Q: The target is a sulfurtransferase TusA family protein from Streptomyces.

Target sequence: MCAASPAASSDATAPDDSVRAVVDAGGEPWSRILVLLERRRCELPLGSVLELHSANPQVRSSVREWCRLTGSTLLAEEETGDVSAYRIKLPPPPVHGTPTPFPVPKPESP

Starting antibody Fv: VH: EVQLVESGGGLVQPGGSLRLSCAASGFTLSSYIMVWVRQAPGKGLEWVAFITPSGSKKYYADTMKGRFTISRDNSKNTLYLQMNSLRAEDTAVYYCTRYEVFGNYLGVWGQGTLVTVSS VL: DIQMTQSPSSLSASVGDRVTITCSASSSVKNVYWYQQKPGKSPKPWIYRTSNLLSGVPSRFSGSGSGTDFTLTISSLQPEDFATYYCQHQEGNVFTFGQGTKVEIK

Predicted complex (target, then binder):
């Protein structure tokens, strides 16, 4: 978890679904992809769109579940050969005092 | 606006080497799969190589495998094709292209750079 | 690998004619893609996923087909349609192009 990351820029909330970052994970297993995704989520403004590329067919269900658990939206999914691309919109900034986008509520954080 | 500009083509003898560059402008190269396609004079289009946004995966047409290397320097917004052990049949215009993954087509093409392999 | 064969190799037609270009795959494919190339220029994407026109492509163009047989049709040929048209298929990470069809205006 990146609860201590610097505050995201409020003006970086995208007015459309333009991709702010691409995570190209190659053939990495889900355990590694999760680390990469969480790092990028911590670095990007909330509500940003990111795109994951993975050549590991085993991770499709994990990507879908991660989106559900984090409150992210899977905007699009496409394949090109053995590479799958997932376009993911991160949740909007939390309202003060509400649970984080994670499935297990945690104390209010930045 | 969105542009791809190839360079580095020229005349080279059989067995020689050449490195092509493709400068991208108007978009962030690291967000895209990139593809090289070539066209021999008066002939059709032929796929050469494919590289993922970070370079984590690279794929080549069988006839280029082992001789050609696709690479990218995302900090310079530039794509490369290293061509070794060149043969006469490698004479072609080489195009740098941007692959549109959410449509599966080659959406942006450079003007091409001519490579001539002759003795 | 899958071969893509276009027919005819070239054709000559008058302004206003209906023109049909065919693309045959050596085995069944899900979709084909079309590119237009004018002399001295790089190719442009024209039709994706068999029948969807790219932005800016005139409505006189259409694509159709399934299995092994695909077509590009120009309903009323215009002088600016003079070009070579390539069909293309992608299987996995391998791109295969047809040899091209050159369209000339009489």
């Amino acid at each position: 978890m990146c609860a201590a990351s610097p505050a995201a820029s409020s003006d970086a909330t995208a007015p459309d679904d333009s991709v702010r970052a691409v995570v190209d994970a190659g053939g990495e297993p889900w355990s590694r992809i999760l680390v990469l995704l969480e790092r990028r989520r911590c670095e990007l403004p909330l509500g940003s769109v990111l795109e994951l590329h993975s050549a590991n067919p085993q991770v499709r269900s994990s990507v879908r579940e991660w989106c559900r658990l984090t409150g992210s939206t899977l905007l699009a999914e496409e394949e090109t050969g053995d590479v799958s691309a997932y376009r993911i919109k991160l949740p909007p900034p939390p309202v003060h005092g509400t649970p984080t986008p994670f499935p297990v509520p945690k104390p209010e954080s930045p | 606006e969105v542009q791809l500009v190839e360079s580095g083509g020229g005349l080279v003898q059989p067995g020689g080497s050449l490195r092509l560059s493709c400068a991208a402008s108007g978009f962030t190269l690291s967000s895209y799969i990139m593809v090289w396609v070539r066209q021999a004079p008066g002939k059709g289009l032929e796929w050469v190589a494919f590289i993922t946004p970070s370079g984590s995966k690279k794929y080549y047409a069988d006839t280029m495998k082992g001789r050609f290397t696709i690479s990218r320097d995302n900090s310079k917004n530039t794509l490369y094709l290293q061509m070794n052990s060149l043969r006469a049949e490698d004479t072609a215009v080489y195009y740098c292209t941007r692959y549109e993954v959410f449509g599966n087509y080659l959406g942006v093409w450079g003007q091409g750079t001519l490579v001539t392999v002759s003795s | 690998d899958i071969q893509m064969t276009q027919s005819p190799s070239s054709l000559s037609a008058s302004v206003g004619d209906r023109v049909t270009i065919t693309c045959s795959a050596s085995s069944s494919v899900k979709n084909v893609y079309w590119y237009q190339q004018k002399p001295g220029k790089s190719p442009k994407p024209w039709i994706y996923r068999t029948s969807n026109l790219l932005s800016g492509v005139p409505s006189r163009f259409s694509g159709s087909g399934s299995g092994t047989d695909f077509t590009l049709t120009i309903s009323s040929l215009q002088p600016e349609d003079f070009a070579t048209y390539y069909c293309q298929h992608q299987e996995g990470n391998v791109f295969t192009f047809g040899q091209g069809t050159k369209v000339e205006i009489k």

A: All the structures and outcomes discussed here are computed rather than measured.

Q: Numbering each chain sequentially, with H: and L: for the antibody's heavy and light chains and no prefix for the target, what does H:p.Ser31Asn + H:p.Lys57Arg do?

A: Computed binding goes up. In CDR-H1, H:Ser31 only grazes Val22, whereas H:Asn31 rests against it and hydrogen-bonds to its backbone. In CDR-H2, H:Lys57 skims Gly27 and Ala55, whereas H:Arg57 lies against Ala55 and forms a salt bridge with Asp82. Either edit could account for the gain, and this mutant becomes the working design.

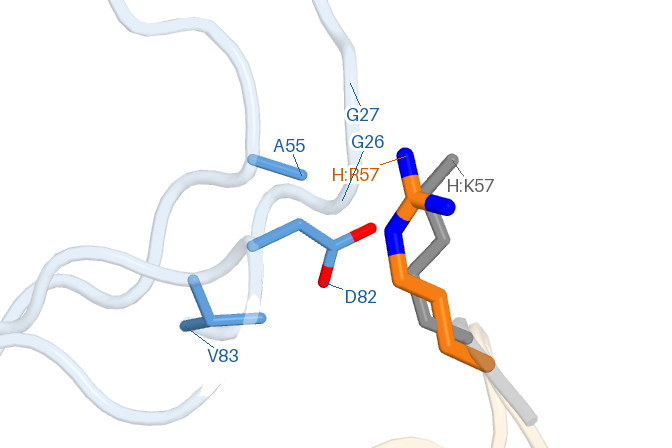
H:p.Lys57Arg near Gly27, Ala55 and Asp82, with the old side chain gray, the new one orange and target residues blue. Throughout, dashed lines are the polar contacts of just the one model drawn; the text follows the consensus of the predictions, so the two can differ.

Q: How does H:p.Ser56Thr + H:p.Phe102Pro compare with that?

A: It is predicted to be severely damaging. H:Ser56 hydrogen-bonds to Asp24, and H:Phe102 in CDR-H3 covers a strand surface made of Glu51, Ala76, Glu77, Glu78, Ala85 and Arg87. The mutant cannot be placed reliably, so its contacts are unknown. Losing the aromatic ring is a plausible cause, and neither edit is kept.

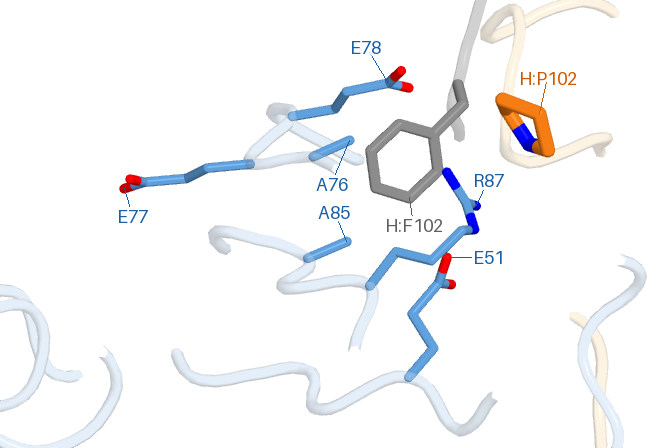
H:p.Phe102Pro with Glu51, Ala76, Glu78, Ala85 and Arg87.

Q: What about H:p.Pro53Lys + H:p.Val101His?

A: Computed binding goes down sharply, so the working design stands. H:Pro53 fits against Val22, Asp24 and His53, and H:Val101 against Glu78. Larger, more polar replacements may not fit these spots, but there is no dependable model of the bound mutant to check.

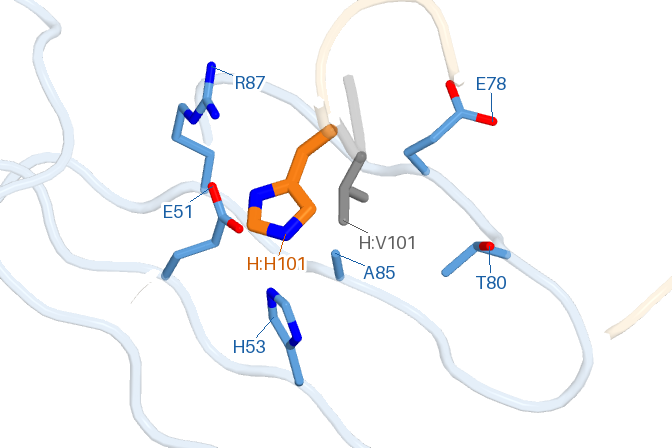
H:p.Val101His laid onto the working design's pose, near Glu51, His53, Glu78 and Thr80.

Q: And H:p.Ser30Tyr + L:p.Asn93Ile?

A: This pair is predicted to be damaging and is dropped. Heavy position 30 just brushes Val22 with either side chain. In CDR-L3, L:Asn93 lightly touches Thr80, Gly81 and Asp82, and isoleucine no longer reaches Asp82. Such faint contacts do not readily explain the result.

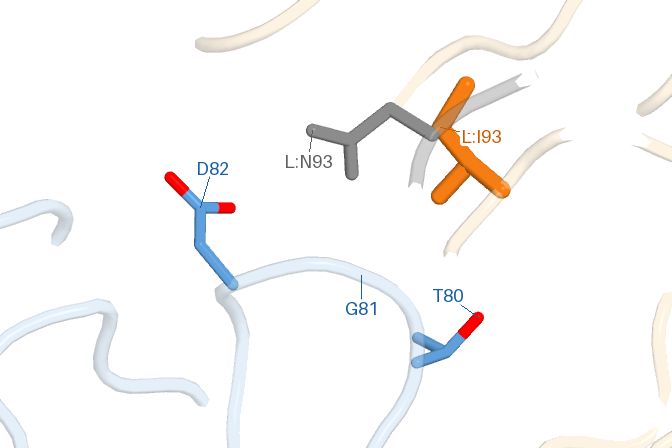
L:p.Asn93Ile beside Thr80, Gly81 and Asp82.

Q: What happens with H:p.Pro53Asn alone?

A: Computed binding goes down. Asparagine stays against Asp24 and hydrogen-bonds to the target's His53, but gives up proline's packing with Val22 and His53. The ring's snug fit, or its restraint on the loop, seems worth more than the new bond. Proline stays.

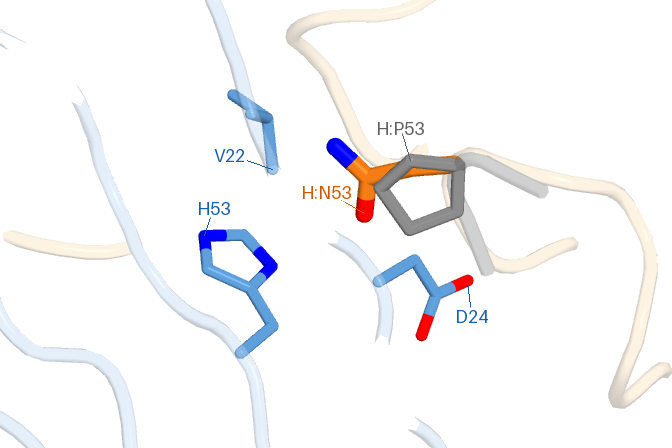
H:p.Pro53Asn with the target's Val22, Asp24 and His53.

Q: In the light chain, how does L:p.Arg49His + L:p.Gly92Asn fare?

A: The mutant is predicted to be damaging. The salt bridge from L:Arg49 in CDR-L2 to Glu78 fades to a slight touch with the shorter, mostly neutral histidine. Light position 92 loses its backbone-to-backbone hydrogen bond with Gly81, and L:Gln90 loses its bond to Thr80. New bonds from H:Asn104 to Glu78 and Thr80 apparently fail to compensate, and both edits are discarded.

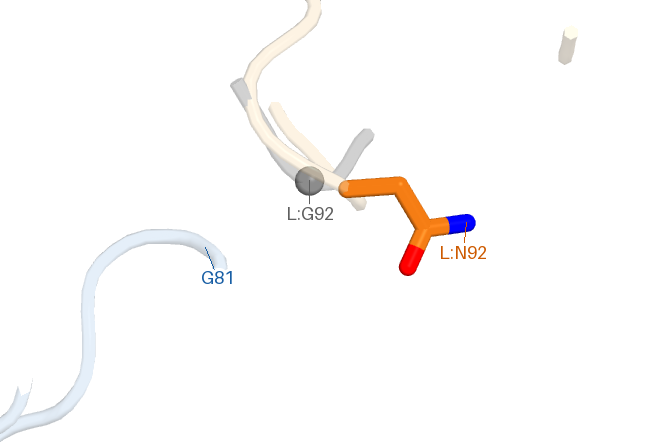
L:p.Gly92Asn next to Gly81.

Q: What of L:p.Gln90Arg + L:p.Gly92Tyr?

A: It is predicted to be tolerated, with no clear change. Arginine preserves the hydrogen bond to Thr80, while tyrosine exchanges the Gly81 backbone bond for packing against Asp82. The heavy chain gains some contacts, including H:Asn104 bonds to Glu78 and Thr80, and loses packing at Asp24, Ala55 and Thr80. These shifts may cancel out. The working design is unchanged.

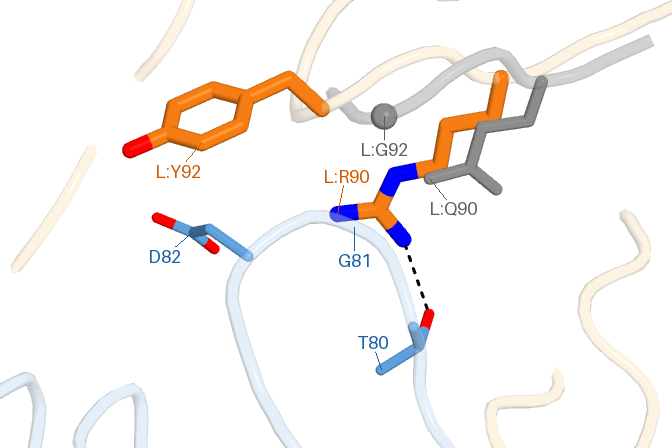
L:p.Gln90Arg + L:p.Gly92Tyr with Thr80, Gly81 and Asp82.

Q: What does H:p.Ile33Leu + H:p.Ser54Ile do?

A: Computed binding goes down, and the pair is set aside. Isoleucine and leucine at heavy position 33 make similar glancing contact with His53 and Thr80. H:Ile54 retains the backbone hydrogen bond and packing with Asp24, but lacks the hydroxyl that bonded to it. A greasy group beside that carboxylate is the likelier culprit, though the edits are not separated.

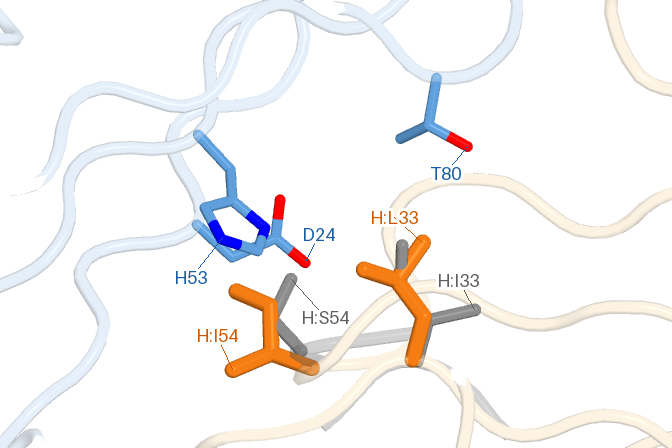
H:p.Ile33Leu + H:p.Ser54Ile near Asp24, His53 and Thr80.

Q: And H:p.Phe102Tyr by itself?

A: The edit is predicted to be damaging. Tyrosine adds a hydrogen bond to the Ala85 backbone but loses packing with Glu77 and Ala85, and H:Asn104 stops packing against Glu78. Accommodating the hydroxyl may unseat the ring, so phenylalanine remains.

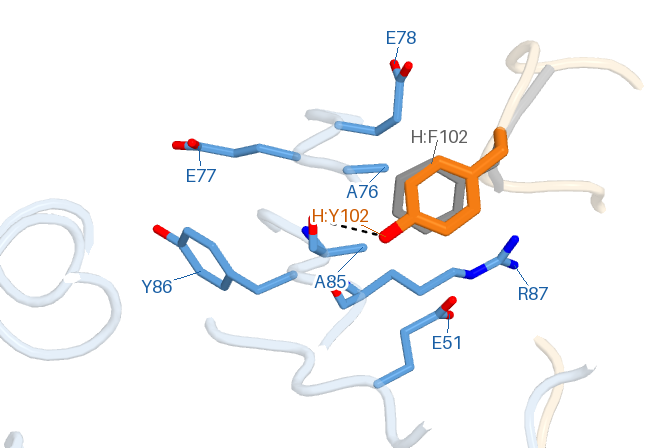
H:p.Phe102Tyr among Glu51, Glu77, Glu78, Ala85 and Arg87.

Q: How does H:p.Gly55Ser + H:p.Gly107Ser turn out?

A: It is predicted to be advantageous, and both serines join the working design. Before and after, heavy position 55 hardly meets Asp24 and heavy position 107 has no lasting target contact. However, neighbouring H:Ser54 gains a hydrogen bond to the Asp24 backbone. Replacing flexible glycines may steady the loops, an indirect effect that cannot be assigned to either edit.

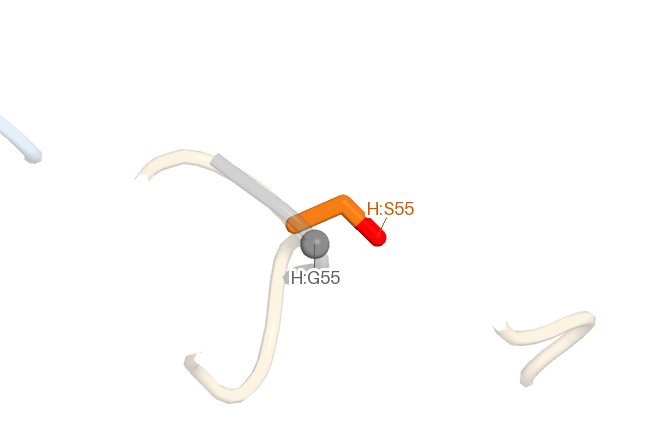
H:p.Gly55Ser, with no target residue near enough to draw.

Q: What about H:p.Asn104Leu?

A: Computed binding goes up. Leucine still lies against Glu78 but forfeits asparagine's hydrogen bond to the Glu79 backbone. Nearby, H:Phe102 extends its packing to Tyr86, while H:Val101 leaves Glu78. A nonpolar side chain may suit the carbon stem of that glutamate and help the ring settle. Leucine is carried forward.

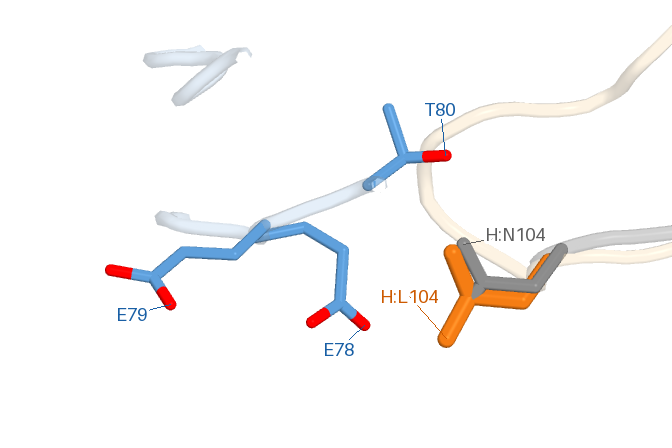
H:p.Asn104Leu beside Glu78, Glu79 and Thr80.

Q: On that background, what does H:p.Ser30Asn + H:p.Phe102Tyr give?

A: A steep fall in computed binding, so neither edit stays. Heavy position 30 still only grazes Val22. H:Tyr102 hydrogen-bonds to the backbones of Ala85, Tyr86 and Arg87, but loses packing with Glu77 and Tyr86, and H:Val101 comes off Thr80. Since tyrosine was unfavorable alone, it probably contributes here too, despite its extra bonds.

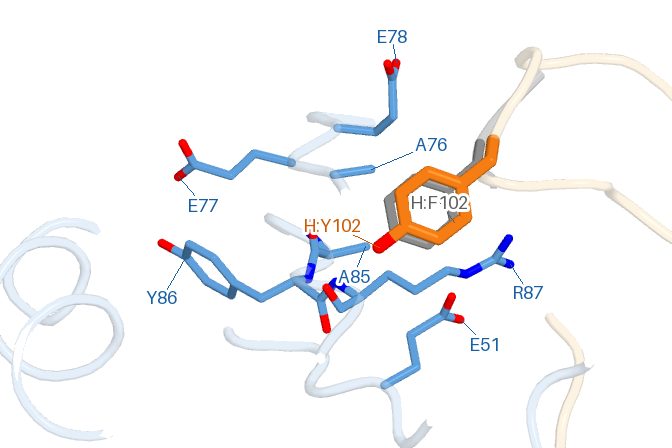
H:p.Phe102Tyr with Glu77, Ala85, Tyr86 and Arg87.

Q: And H:p.Ser55Asn + H:p.Tyr59Phe?

A: This mutant is predicted to be very damaging and is not adopted. Phenylalanine lacks the hydroxyl through which H:Tyr59 bonds to Asp82, and neither new residue holds a steady contact. H:Ser54 also loses a bond to Asp24, while H:Ile33 and H:Tyr99 lose packing with His53 and Thr80, respectively. The disturbance appears to spread beyond CDR-H2.

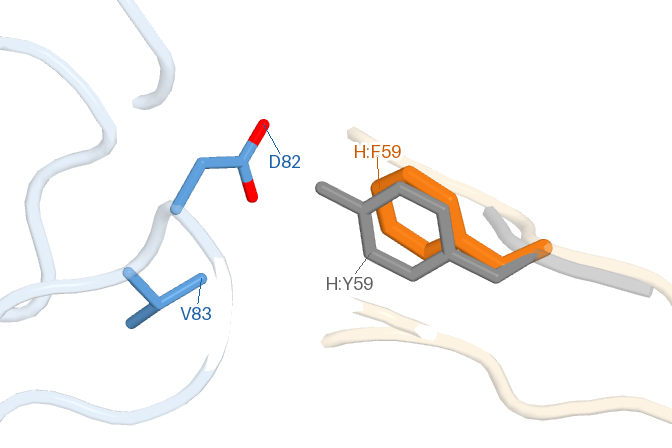
H:p.Tyr59Phe near Asp82 and Val83.

Q: How about H:p.Ser30Met + H:p.Arg57Gln?

A: Computed binding holds about level. Methionine merely brushes Val22 and Arg40. Glutamine gives up the Asp82 salt bridge but nestles against Ala55 and Val83, and H:Tyr59 gains a bond to the Asp82 backbone. The salt bridge therefore looks replaceable, though the working design stays as it is.

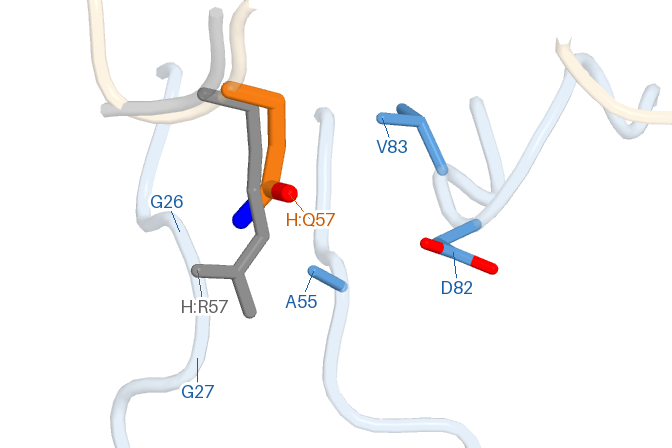
H:p.Arg57Gln with Ala55, Asp82 and Val83.

Q: What is the effect of H:p.Asn31Trp?

A: It is predicted to be tolerated, making little difference. Tryptophan loses the hydrogen bond to the Val22 backbone but spreads across Val19, Arg20 and Val22. Broader packing seems to offset the missing bond. Asparagine is retained.

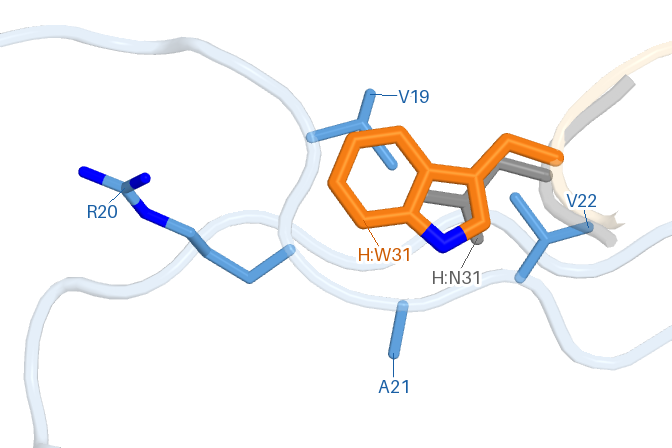
H:p.Asn31Trp alongside Val19, Arg20, Ala21 and Val22.

Q: What happens with H:p.Thr52Val + H:p.Phe102Trp?

A: Computed binding goes down a long way. Valine resembles threonine in shape but cannot make its hydrogen bond to Asp24, and H:Ser54 and H:Ser56 lose bonds to that residue too. Tryptophan keeps phenylalanine's packing partners and adds a bond to Glu51. The contacts point toward the weakened Asp24 network, although the bulkier ring could share the blame. Both edits are left behind.

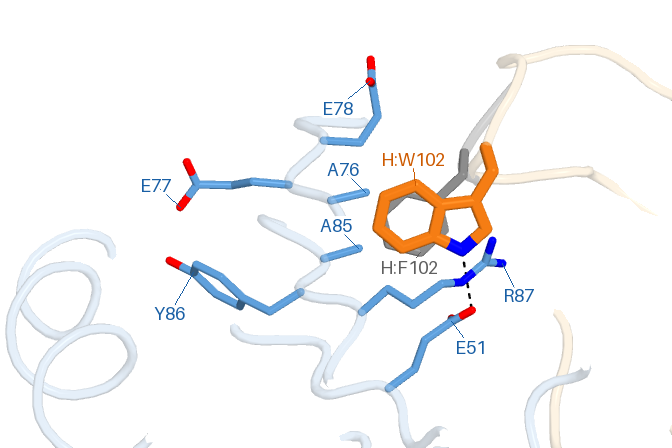
H:p.Phe102Trp with Glu51, Glu78, Ala85, Tyr86 and Arg87.

Q: And H:p.Phe102Leu + H:p.Leu104His?

A: The pair is predicted to be highly damaging and is not kept. H:Leu102 reaches Ala76, Glu78 and Arg87 but no longer covers Glu51, Glu77, Ala85 or Tyr86. H:His104 keeps the Glu78 packing and hydrogen-bonds to Glu78 and the Glu79 backbone. Added polar bonds again seem a poor exchange for lost packing.

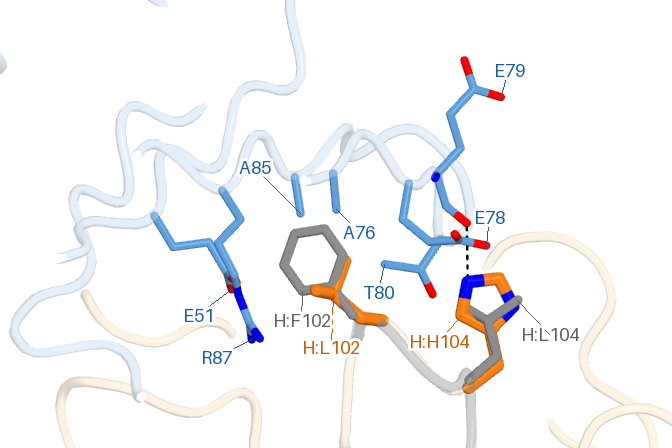
H:p.Phe102Leu + H:p.Leu104His near Ala76, Glu78, Glu79 and Arg87.

Q: Which design comes out best overall?

A: The one carrying H:p.Ser31Asn + H:p.Gly55Ser + H:p.Lys57Arg + H:p.Asn104Leu + H:p.Gly107Ser, with the light chain unaltered. Its predicted binding is far better than the starting antibody's, and its interface is modelled with confidence.

Final sequence: VH: EVQLVESGGGLVQPGGSLRLSCAASGFTLSNYIMVWVRQAPGKGLEWVAFITPSSSRKYYADTMKGRFTISRDNSKNTLYLQMNSLRAEDTAVYYCTRYEVFGLYLSVWGQGTLVTVSS VL: DIQMTQSPSSLSASVGDRVTITCSASSSVKNVYWYQQKPGKSPKPWIYRTSNLLSGVPSRFSGSGSGTDFTLTISSLQPEDFATYYCQHQEGNVFTFGQGTKVEIK

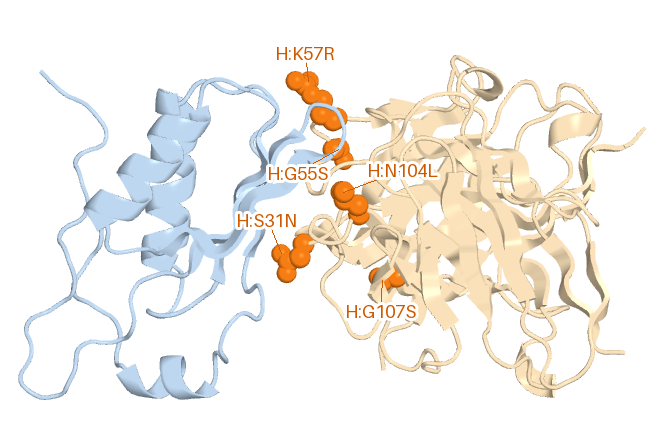
The whole final complex, with the target pale blue, the antibody pale orange and side chains that differ from the start as orange spheres.

Q: So what does this target want from a binder?

A: The predictions favor nonpolar packing from CDR-H3 on the strands around Glu78 and Ala85, with phenylalanine at heavy position 102 and leucine at 104. At Asp24 they favor small hydrogen-bond donors, H:Thr52, H:Ser54 and H:Ser56, with H:Pro53 packed alongside. The stretch from Glu78 to Asp82 also takes polar partners: L:Arg49 for Glu78, H:Tyr99 and L:Gln90 for Thr80, and H:Tyr59 for Asp82.

There appears to be more freedom at heavy positions 31 and 57, where packing can stand in for a polar contact, and serines at heavy positions 55 and 107 are favored as a pair over glycines. The predictions argue against replacing H:Phe102, stripping hydroxyls from the side chains facing Asp24 and Asp82, or sacrificing close packing just to add hydrogen bonds.